# Mutational analysis of a nanobody against an OmpA-like domain-containing protein from Burkholderiaceae

Target, an OmpA-like domain-containing protein from Burkholderiaceae: MLLRGDALFDFDKANLKPAGVRALDEVIDNARGKRFRLVEVAGYTDSIGSDSYNNALSLRRAKSVADYLRAHGLDAERMAVDGFGKSNPVASNATDAGRAQNRRVEIVLEQE

Starting nanobody, numbered sequentially along the chain, as is the target: QVKLEESGGGSVQTGGSLRLTCAASGRIDSDYAMGWFRQAPGKEREFVSGIRLLSGRAGYADSVKGRFTISRDNAKNTVDLQMNSLKPEDTAIYYCAAGDLTTGLRGMGDYAYWGQGTQVTVSS

In silico complex, binder last:
């Protein structure tokens, strides 16, 4: 599943916004009663900024999402957290709309 | 116990291509990551690329982005590194590694299993 970064975080931040909390609570509610072998949480940025900056920001963002899910009842045996920075764009970095799509967190849930 | 074997190394000229393959024998869980590291003469071993076996999500060192592509084939228990637009600074021994990493793909100490390495030489 894919969550838009602008819904989850303010610019240059990894703290969850109220809309981000609501989106993650919905993920948890939909997962209630299920046990997961592995949950992967991957953070991505747009192309603005250095690789080093974006790798760190995307990792902190992915960690914030993962920590929230675990603390609020997502039943996972193992969680893997990655920050991929500006790698793997899903849209053009040449446009504001494309960069907004690239600012995202992706979650993979492997049920037991 | 997991054993890793690299293949596909060799010599090429600048601008050339090589494809490395890492074959895993033994049980590899889908929650493992696999990666490629390299070590040039007189230098420390460095991260090149890594991949999550469950999702196929991949990361790359900045120096290889756009030139190298990592892929996995879970049915064959292999991971490949396609190396294009090779440069003399890519000359190194390339090592395959595997582990059950939880935070990022770059941490060399988090990988429990290592191959013997395969030499890649890029001439000018």
């Amino acid at each position: 599943m894919l969550l838009r970064g602008d819904a989850l975080f303010d610019f240059d931040k990894a703290n969850l916004k109220p809309a981000g909390v609501r989106a993650l609570d919905e993920v948890i509610d939909n997962a209630r009663g299920k046990r997961f072998r592995l949950v992967e949480v991957a953070g991505y940025t747009d192309s603005i900024g250095s690789d080093s900056y974006n790798n760190a920001l995307s990792l902190r963002r992915a960690k914030s999402v993962a920590d929230y899910l675990r603390a609020h009842g997502l039943d996972a045996e193992r969680m893997a957290v990655d920050g991929f920075g500006k790698s793997n764009p899903v849209a053009s970095n040449a446009t504001d709309a494309g960069r907004a799509q690239n600012r995202r967190v992706e979650i993979v849930l492997e049920q037991e | 116990q997991v054993k890793l074997e690299e293949s596909g190394g060799g010599s090429v000229q600048t601008g050339g291509s090589l494809r490395l393959t890492c074959a895993a024998s033994g049980r590899i869980d889908s929650d493992y990551a696999m990666g490629w590291f390299r070590q040039a003469p007189g230098k420390e071993r460095e991260f090149v690329s890594g991949i999550r076996l469950l999702s196929g999500r991949a990361g790359y060192a900045d120096s290889v982005k756009g030139r190298f592509t990592i892929s996995r084939d879970n049915a064959k228990n292999t991971v490949d590194l396609q190396m294009n637009s090779l440069k003399p600074e890519d000359t190194a021994i390339y090592y395959c590694a595997a582990g059950d990493l939880t935070t990022g793909l770059r941490g060399m100490g988090d990988y429990a299993y290592w191959g013997q390495g395969t030499q890649v030489t890029v001439s000018s």

The structures described here were modelled, and every effect on binding is a computed score of the interface; nothing was measured in the laboratory.

## 1. Trial 1: T103N

T103N exchanged a threonine in CDR3 of the starting design, the first parent, for asparagine. Computed binding stayed level, and the parent was kept. In the parent, T103 only grazed L59 and V81 of the target. N103 kept a light touch on V81 and lost the one on L59. Elsewhere, the salt bridge between the binder's D100 and the target's R78 disappeared from the model, without a visible cost. A likely reason for the small effect is that neither side chain was more than a marginal part of the interface.

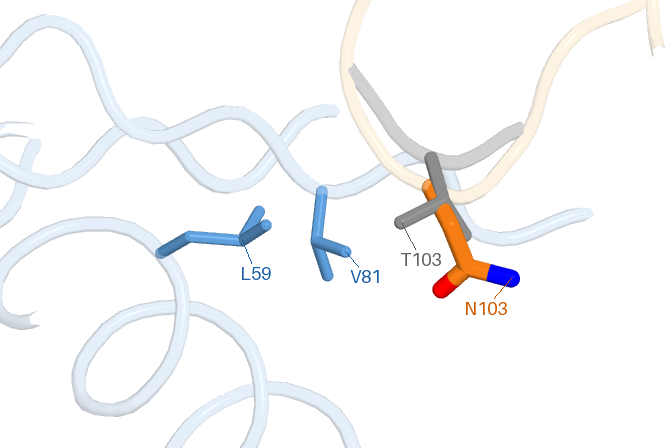
Close-up of T103N, with the old side chain in gray, the new one in orange and the target's L59 and V81 in blue. Here and below, any dashes link polar atoms that lie close in one sampled model; only those that persist from model to model count as bonds in the text.

## 2. Trial 2: R106L

R106L replaced a charged arginine in CDR3 with the hydrophobic leucine. Computed binding went down sharply, so the parent remained the starting design. R106 had made only slight contact with the target's N55, and L106 made similarly slight contact with N55 and G83. The neighboring L105 gained a backbone hydrogen bond to D82, while the salt bridge from D100 to R78 was lost. That same loss had accompanied an unchanged result in trial 1, so it is a poor explanation here. The contacts do not account for the size of this drop.

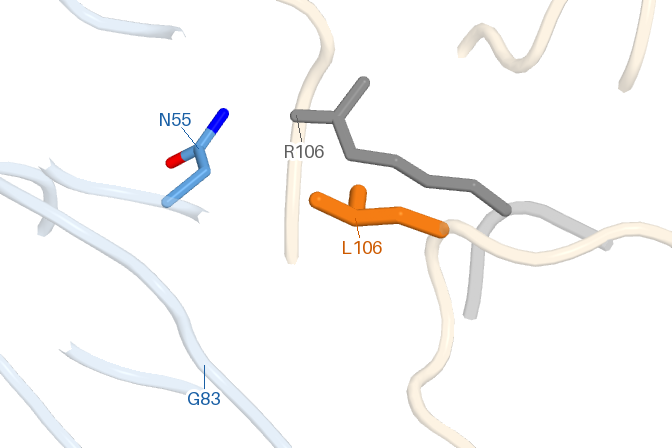
Close-up of R106L, with the target's N55 and G83.

## 3. Trial 3: S30R

S30R placed a long, positively charged side chain in CDR1, where the parent had a small serine. Predicted affinity was essentially unchanged, and the parent was not replaced. S30 had no lasting contact with the target. R30 formed a salt bridge with E110, but it also lay close to R37, which carries the same charge. Around it, D29 gained a salt bridge with R37, and D31 and D100 each gained a backbone hydrogen bond to R78, while the D100 salt bridge with R78 was lost. The attraction to E110 was probably offset, at least partly, by repulsion from R37.

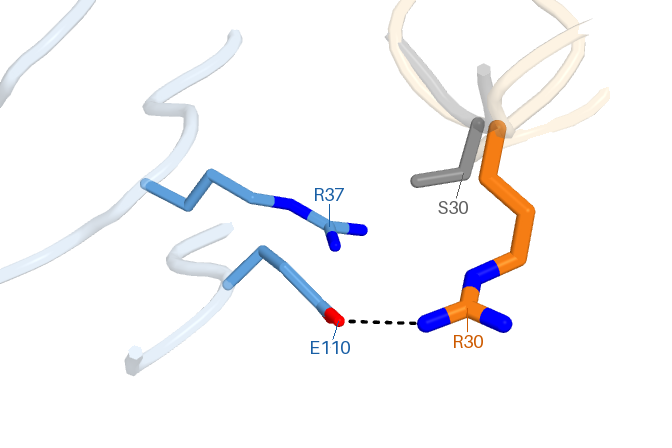
Close-up of S30R, with the target's R37 and E110.

## 4. Trial 4: L105Y

L105Y swapped a leucine in CDR3 for the larger, aromatic tyrosine. Predicted affinity decreased by a large margin, and the parent was retained. L105 had rested against the target's F84, a hydrophobic pairing. Y105 still met F84 and added contact with D82, so the list of contacts grew even as the score fell. The contacts alone therefore do not explain the result. One possibility is that the tyrosine was too bulky for a site that leucine filled comfortably.

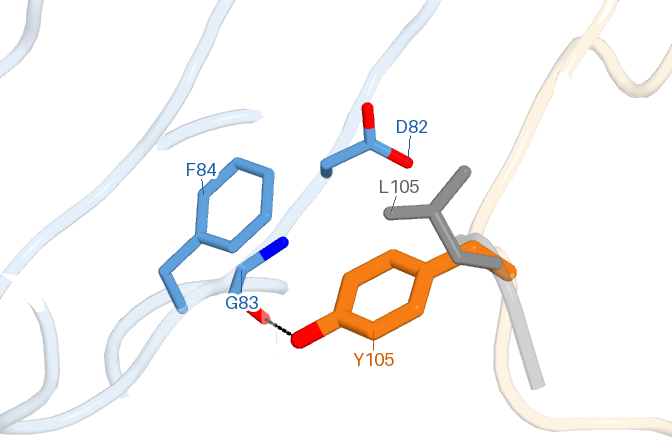
Close-up of L105Y, with the target's D82, G83 and F84.

## 5. Trial 5: S55N

S55N changed a serine in CDR2 to asparagine, another polar residue but a somewhat larger one. Computed binding fell steeply, leaving the parent in place. The parent's S55 formed a hydrogen bond with the target's E40. With N55, the model no longer settled on a trustworthy arrangement of the two proteins, so the new contacts cannot be read with any certainty. Since asparagine can also form hydrogen bonds, its extra size is a more likely source of trouble than its polarity.

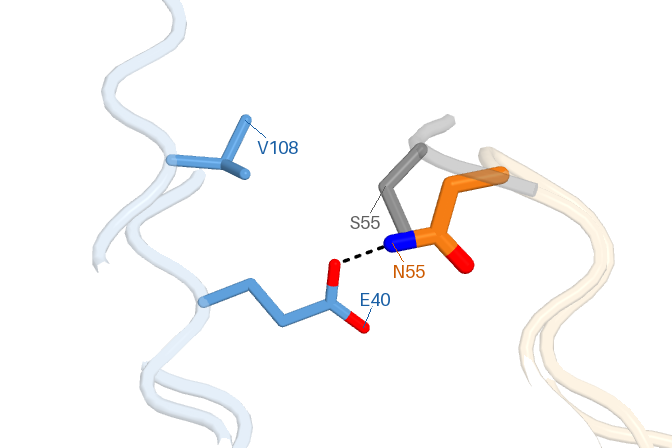
Close-up of S55N, with the target's E40 and V108.

## 6. Trial 6: S55F

S55F put a large aromatic ring at the same CDR2 position. There was a large drop in computed binding, and the parent again stood. The hydrogen bond from S55 to E40 gave way to contact between F55 and both E40 and V108. The surroundings shifted too: R52 moved its contact from E40 to A80, L54 lost its contact with E40, and T102 lost its backbone-to-backbone hydrogen bond with V81. R57 gained contact with A42, and L105 gained a backbone hydrogen bond to D82. The ring was probably too large to fit without disturbing its neighbors.

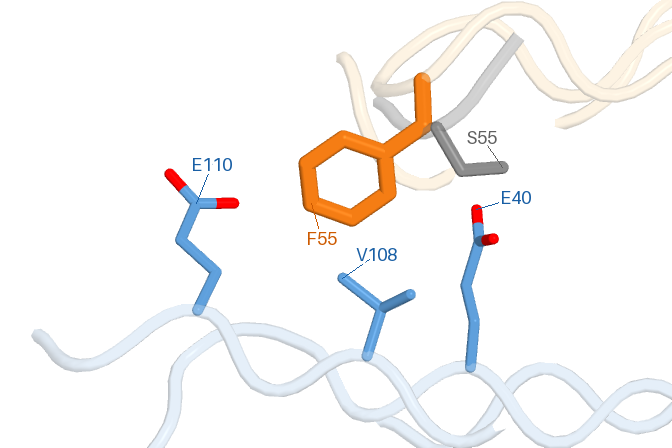
Close-up of S55F, with the target's E40, V108 and E110.

## 7. Trial 7: R57P

R57P replaced an arginine in CDR2 with proline, which is uncharged and rigid. Predicted affinity decreased greatly, and the parent was unchanged. R57 had been one of its busiest residues, with salt bridges to the target's E40 and E106 and contact with the ring of F84. The model with P57 gave no dependable placement of the binder, so no replacement contacts can be described. Proline cannot supply the positive charge that the two glutamates had been paired with, which probably contributed to the loss.

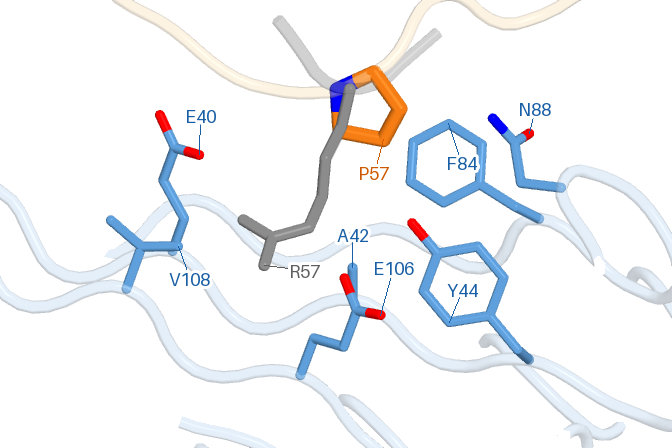
Close-up of R57P, with the target's E40, A42, Y44, F84, N88, E106 and V108.

## 8. Trial 8: G59V

G59V gave a CDR2 glycine, which has no side chain, the branched side chain of valine. Computed binding went down heavily, so the parent was carried on as before. G59 had only brushed F84, whereas V59 sat firmly against it. That gain came with two losses: L105 no longer contacted F84, and D62, in the framework, no longer contacted D51. The added bulk of valine may have taken up space beside F84 that L105 had used.

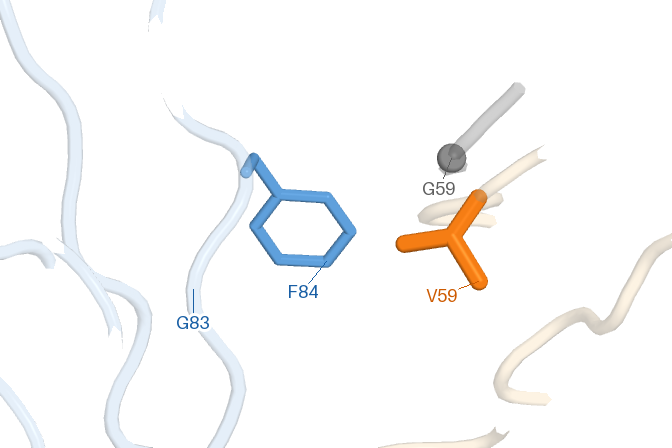
Close-up of G59V, with the target's G83 and F84.

## 9. Trial 9: S55Q

S55Q returned to the CDR2 serine, this time with the longer polar side chain of glutamine. Predicted affinity dropped far below that of the parent, which was kept. The hydrogen bond to E40 was replaced by looser contact with E40 and V108. R57 gained contact with A42 and D100 gained a backbone hydrogen bond to R78, but R52 lost its contact with E40. As with asparagine and phenylalanine, the new side chain was larger than serine, which suggests that this spot has little room to spare, whatever the polarity of the residue.

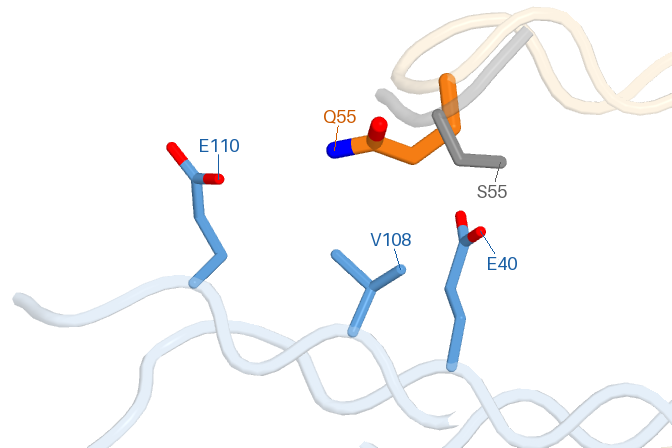
Close-up of S55Q, with the target's E40, V108 and E110.

## 10. Trial 10: R57D

R57D reversed the charge at the CDR2 arginine. Computed binding collapsed, and the parent was retained. The salt bridges from R57 to E40 and E106, and its contact with F84, had no reliable counterpart, because the model did not converge on a believable complex. An aspartate facing two glutamates would be expected to repel them. Together with R57P, this result suggests that the positive charge matters at position 57, although proline and aspartate are also both shorter than arginine.

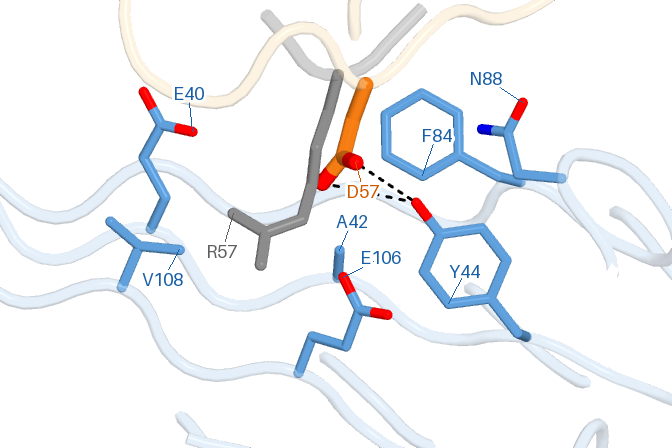
Close-up of R57D, with the target's E40, A42, Y44, F84, N88, E106 and V108.

## 11. Trial 11: D100L

D100L exchanged an acidic residue in CDR3 for a hydrophobic one. Computed binding went up clearly, and the design carrying D100L became the new parent. D100 had formed a salt bridge with the target's R78. L100 gave up that charge pairing and lay against the R78 side chain instead. In CDR1, D29 gained a salt bridge with R37. A plausible reason is that the larger leucine covered the carbon-rich part of the arginine side chain, which the short aspartate had not done.

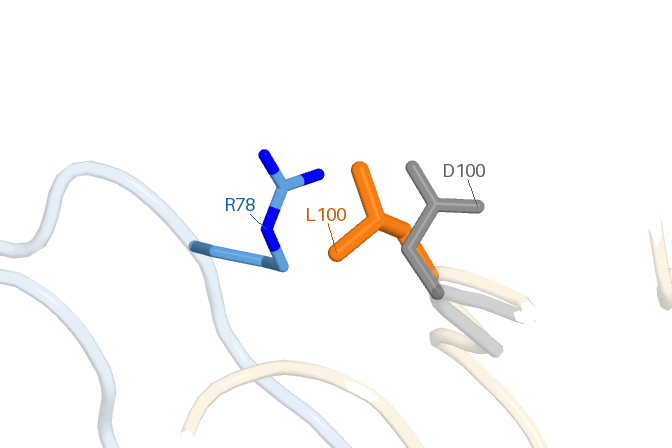
Close-up of D100L, with the target's R78.

## 12. Trial 12: D31T

D31T, made on the D100L parent, replaced an aspartate in CDR1 with threonine. Predicted affinity increased again by a clear margin, and the design with both D100L and D31T became the parent. D31 had touched L38 and formed a salt bridge with R78. T31 lost the salt bridge but kept its contact with L38 and added one with R37. The neighboring S30 lost a hydrogen bond to R37. Threonine, uncharged and carrying a methyl group, is probably a more natural partner for the hydrophobic L38 than a charged aspartate.

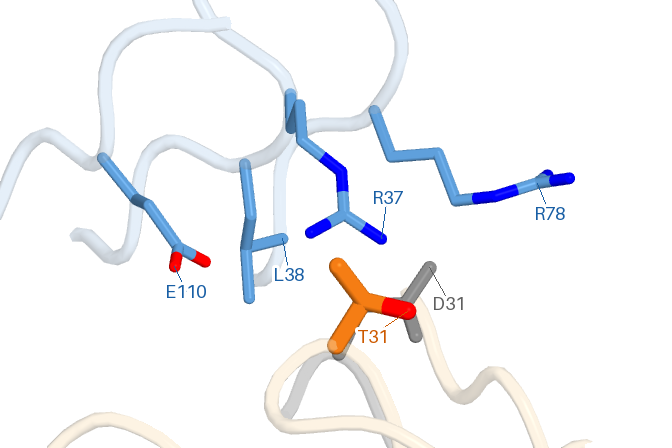
Close-up of D31T, with the target's R37, L38, R78 and E110.

## 13. Trial 13: L54S

L54S shortened a hydrophobic side chain in CDR2 to a small polar one. Computed binding went down, though not drastically, and the parent stayed the same. L54 had rested against L38, E40, V108 and E110 of the target. S54 formed hydrogen bonds with E40 and E110 but no longer covered L38 or V108. T31 also lost its contact with L38, while S30 regained a hydrogen bond to R37 and R52 gained contact with A80. The new hydrogen bonds apparently did not make up for the lost hydrophobic cover.

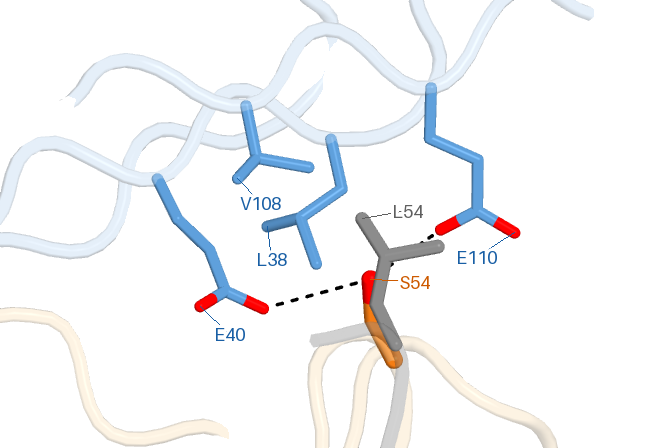
Close-up of L54S, with the target's L38, E40, V108 and E110.

## 14. Trial 14: D29K

D29K turned a negative residue in CDR1 into a positive one. Predicted affinity decreased plainly, and the parent was kept. D29 had formed a salt bridge with the target's R37, whereas K29 had no lasting contact with the target at all. The likely cause is simple electrostatics: lysine and arginine carry the same charge, so an attraction was removed and mild repulsion may have taken its place.

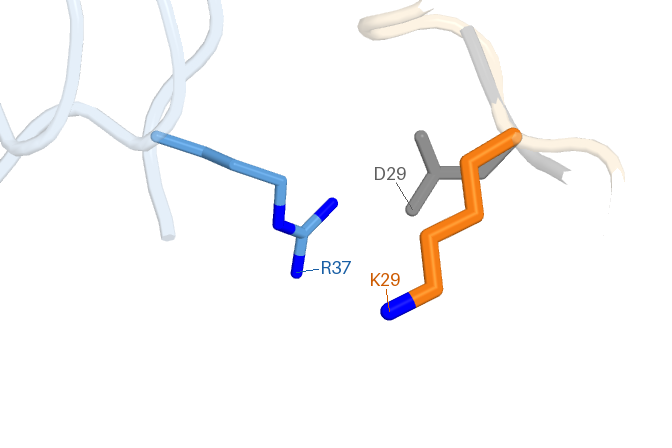
Close-up of D29K, with the target's R37.

## 15. Trial 15: G104S

G104S added a small polar side chain to a glycine in CDR3. Computed binding went down severely, and the parent was not displaced. G104 had joined its backbone to that of V81 by a hydrogen bond and made another backbone hydrogen bond to D82. S104 kept only a hydrogen bond to D82. L105 gained a backbone hydrogen bond to D82, but the salt bridge from R52 to D82 and the contact between T103 and L59 were both lost. Even a small side chain was probably too much where the binder's backbone ran so close to the target.

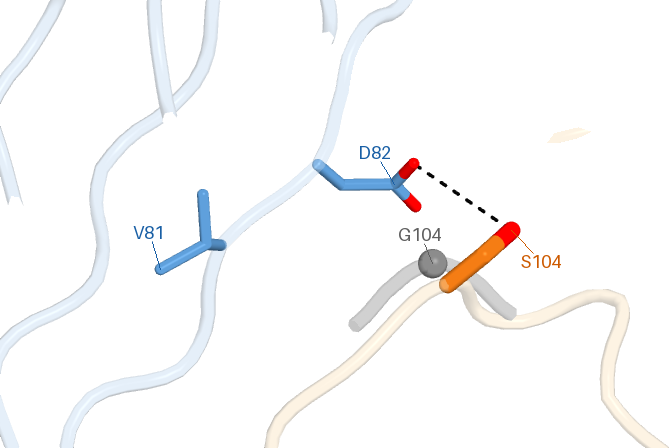
Close-up of G104S, with the target's V81 and D82.

## 16. Trial 16: L100E

L100E put an acidic residue back at position 100 in CDR3, one that is longer than the original aspartate. Predicted affinity barely moved, and the parent was retained. L100 had lain against R78; E100 did the same and added a salt bridge. In exchange, T31 lost its contacts with R37 and L38, and G104 lost its backbone hydrogen bond to D82. Leucine and glutamate both have enough length to cover R78, which may be why they scored alike.

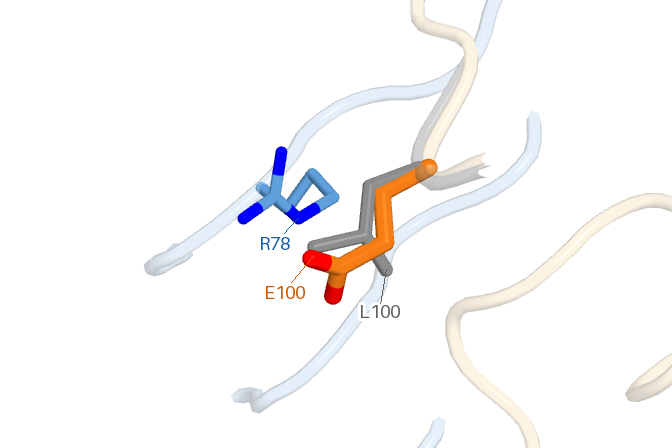
Close-up of L100E, with the target's R78.

## 17. Trial 17: L54Y

L54Y replaced the CDR2 leucine with a larger aromatic residue. Computed binding was about even with that of the parent, which was kept. Y54 maintained contact with L38, V108 and E110 but not with E40. R52 gained contact with A80, while T31 lost its contact with L38 and G104 its backbone hydrogen bond to D82. Unlike serine, tyrosine is large enough to keep the hydrophobic L38 and V108 covered, which probably explains why it was tolerated.

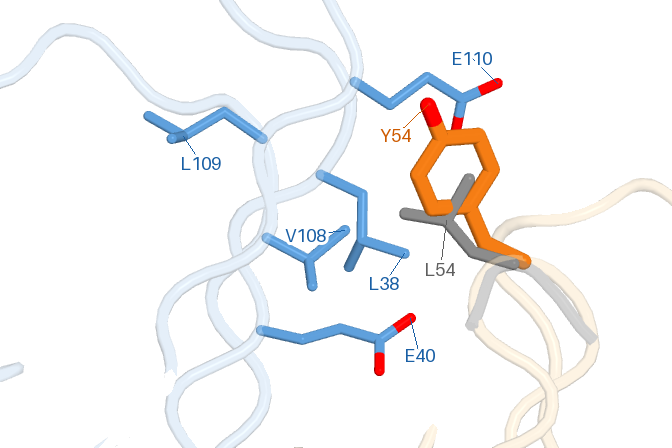
Close-up of L54Y, with the target's L38, E40, V108, L109 and E110.

## 18. Trial 18: D110E

D110E lengthened an acidic side chain in CDR3 without altering its charge. Predicted affinity showed no meaningful change, and the parent remained. Neither D110 nor E110 of the binder, which should not be confused with the target's own E110, had a lasting contact with the target. A conservative mutation away from the interface would be expected to matter little.

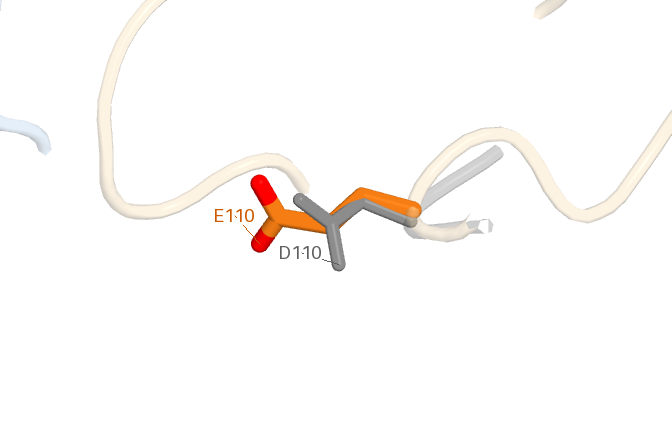
Close-up of D110E, where no target residue is close enough to be drawn.

## 19. Trial 19: R52S

R52S removed a long, positively charged side chain from CDR2. Computed binding went down by a large amount, and the parent was kept. R52 had lain along E40 and formed a salt bridge with D82. S52 managed a hydrogen bond to E40 but left D82 without its partner. In CDR3, T102 and G104 both lost their backbone-to-backbone hydrogen bonds with V81, and T103 lost contact with L59. New contacts appeared from T31 to R78, S55 to V108 and L101 to L38. The lost charge pairing with D82 probably contributed to the drop.

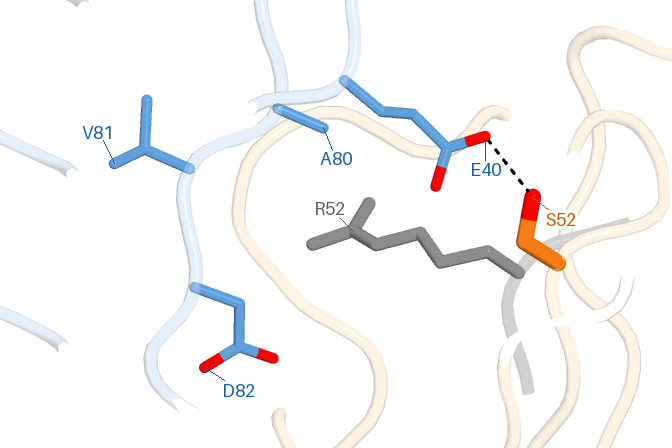
Close-up of R52S, with the target's E40, A80, V81 and D82.

## Final design

The best design overall was the parent from trial 12, which carried D100L and D31T. Its computed binding was far above that of the starting nanobody, and its modelled interface was confident.

Final nanobody: QVKLEESGGGSVQTGGSLRLTCAASGRIDSTYAMGWFRQAPGKEREFVSGIRLLSGRAGYADSVKGRFTISRDNAKNTVDLQMNSLKPEDTAIYYCAAGLLTTGLRGMGDYAYWGQGTQVTVSS

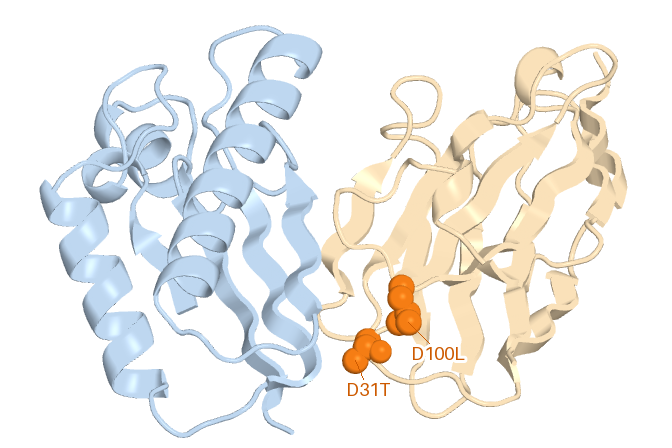
The whole final complex, with the target in pale blue, the binder in pale orange and the side chains that differ from the start as orange spheres.

## What this target wants from a binder

The predictions favor a binder that answers the target's acidic patch with arginines. R57, facing E40 and E106, and R52, facing E40 and D82, both appeared essential: every replacement tried at either position lowered computed binding sharply. On the opposite side of the charge balance, an acidic residue at position 29 suited the target's R37, and lysine there was unfavorable.

Between these charges, the target offers hydrophobic surface. Position 54 needs a side chain large enough to cover L38 and V108; leucine and tyrosine scored alike, and serine scored worse. Threonine at position 31 was favored over aspartate beside L38. At position 100, reach seemed to matter more than charge, since leucine and glutamate both covered R78 and scored about the same, while leucine improved on the shorter aspartate. Leucine at position 105 suited F84 better than tyrosine did, though the contacts do not show why.

Some positions call for smallness. Serine at position 55 outscored asparagine, glutamine and phenylalanine, and the glycines at 59 and 104 did not tolerate the side chains tried. Added bulk is best avoided there, particularly at G104, where backbone hydrogen bonds to V81 and D82 hold CDR3 in place. R106 is also best left alone: leucine was strongly unfavorable, for reasons the contacts leave open. Positions 30, 103 and 110 accepted the single mutation tried at each without a clear gain or loss, so they offer some freedom but no proven route to improvement.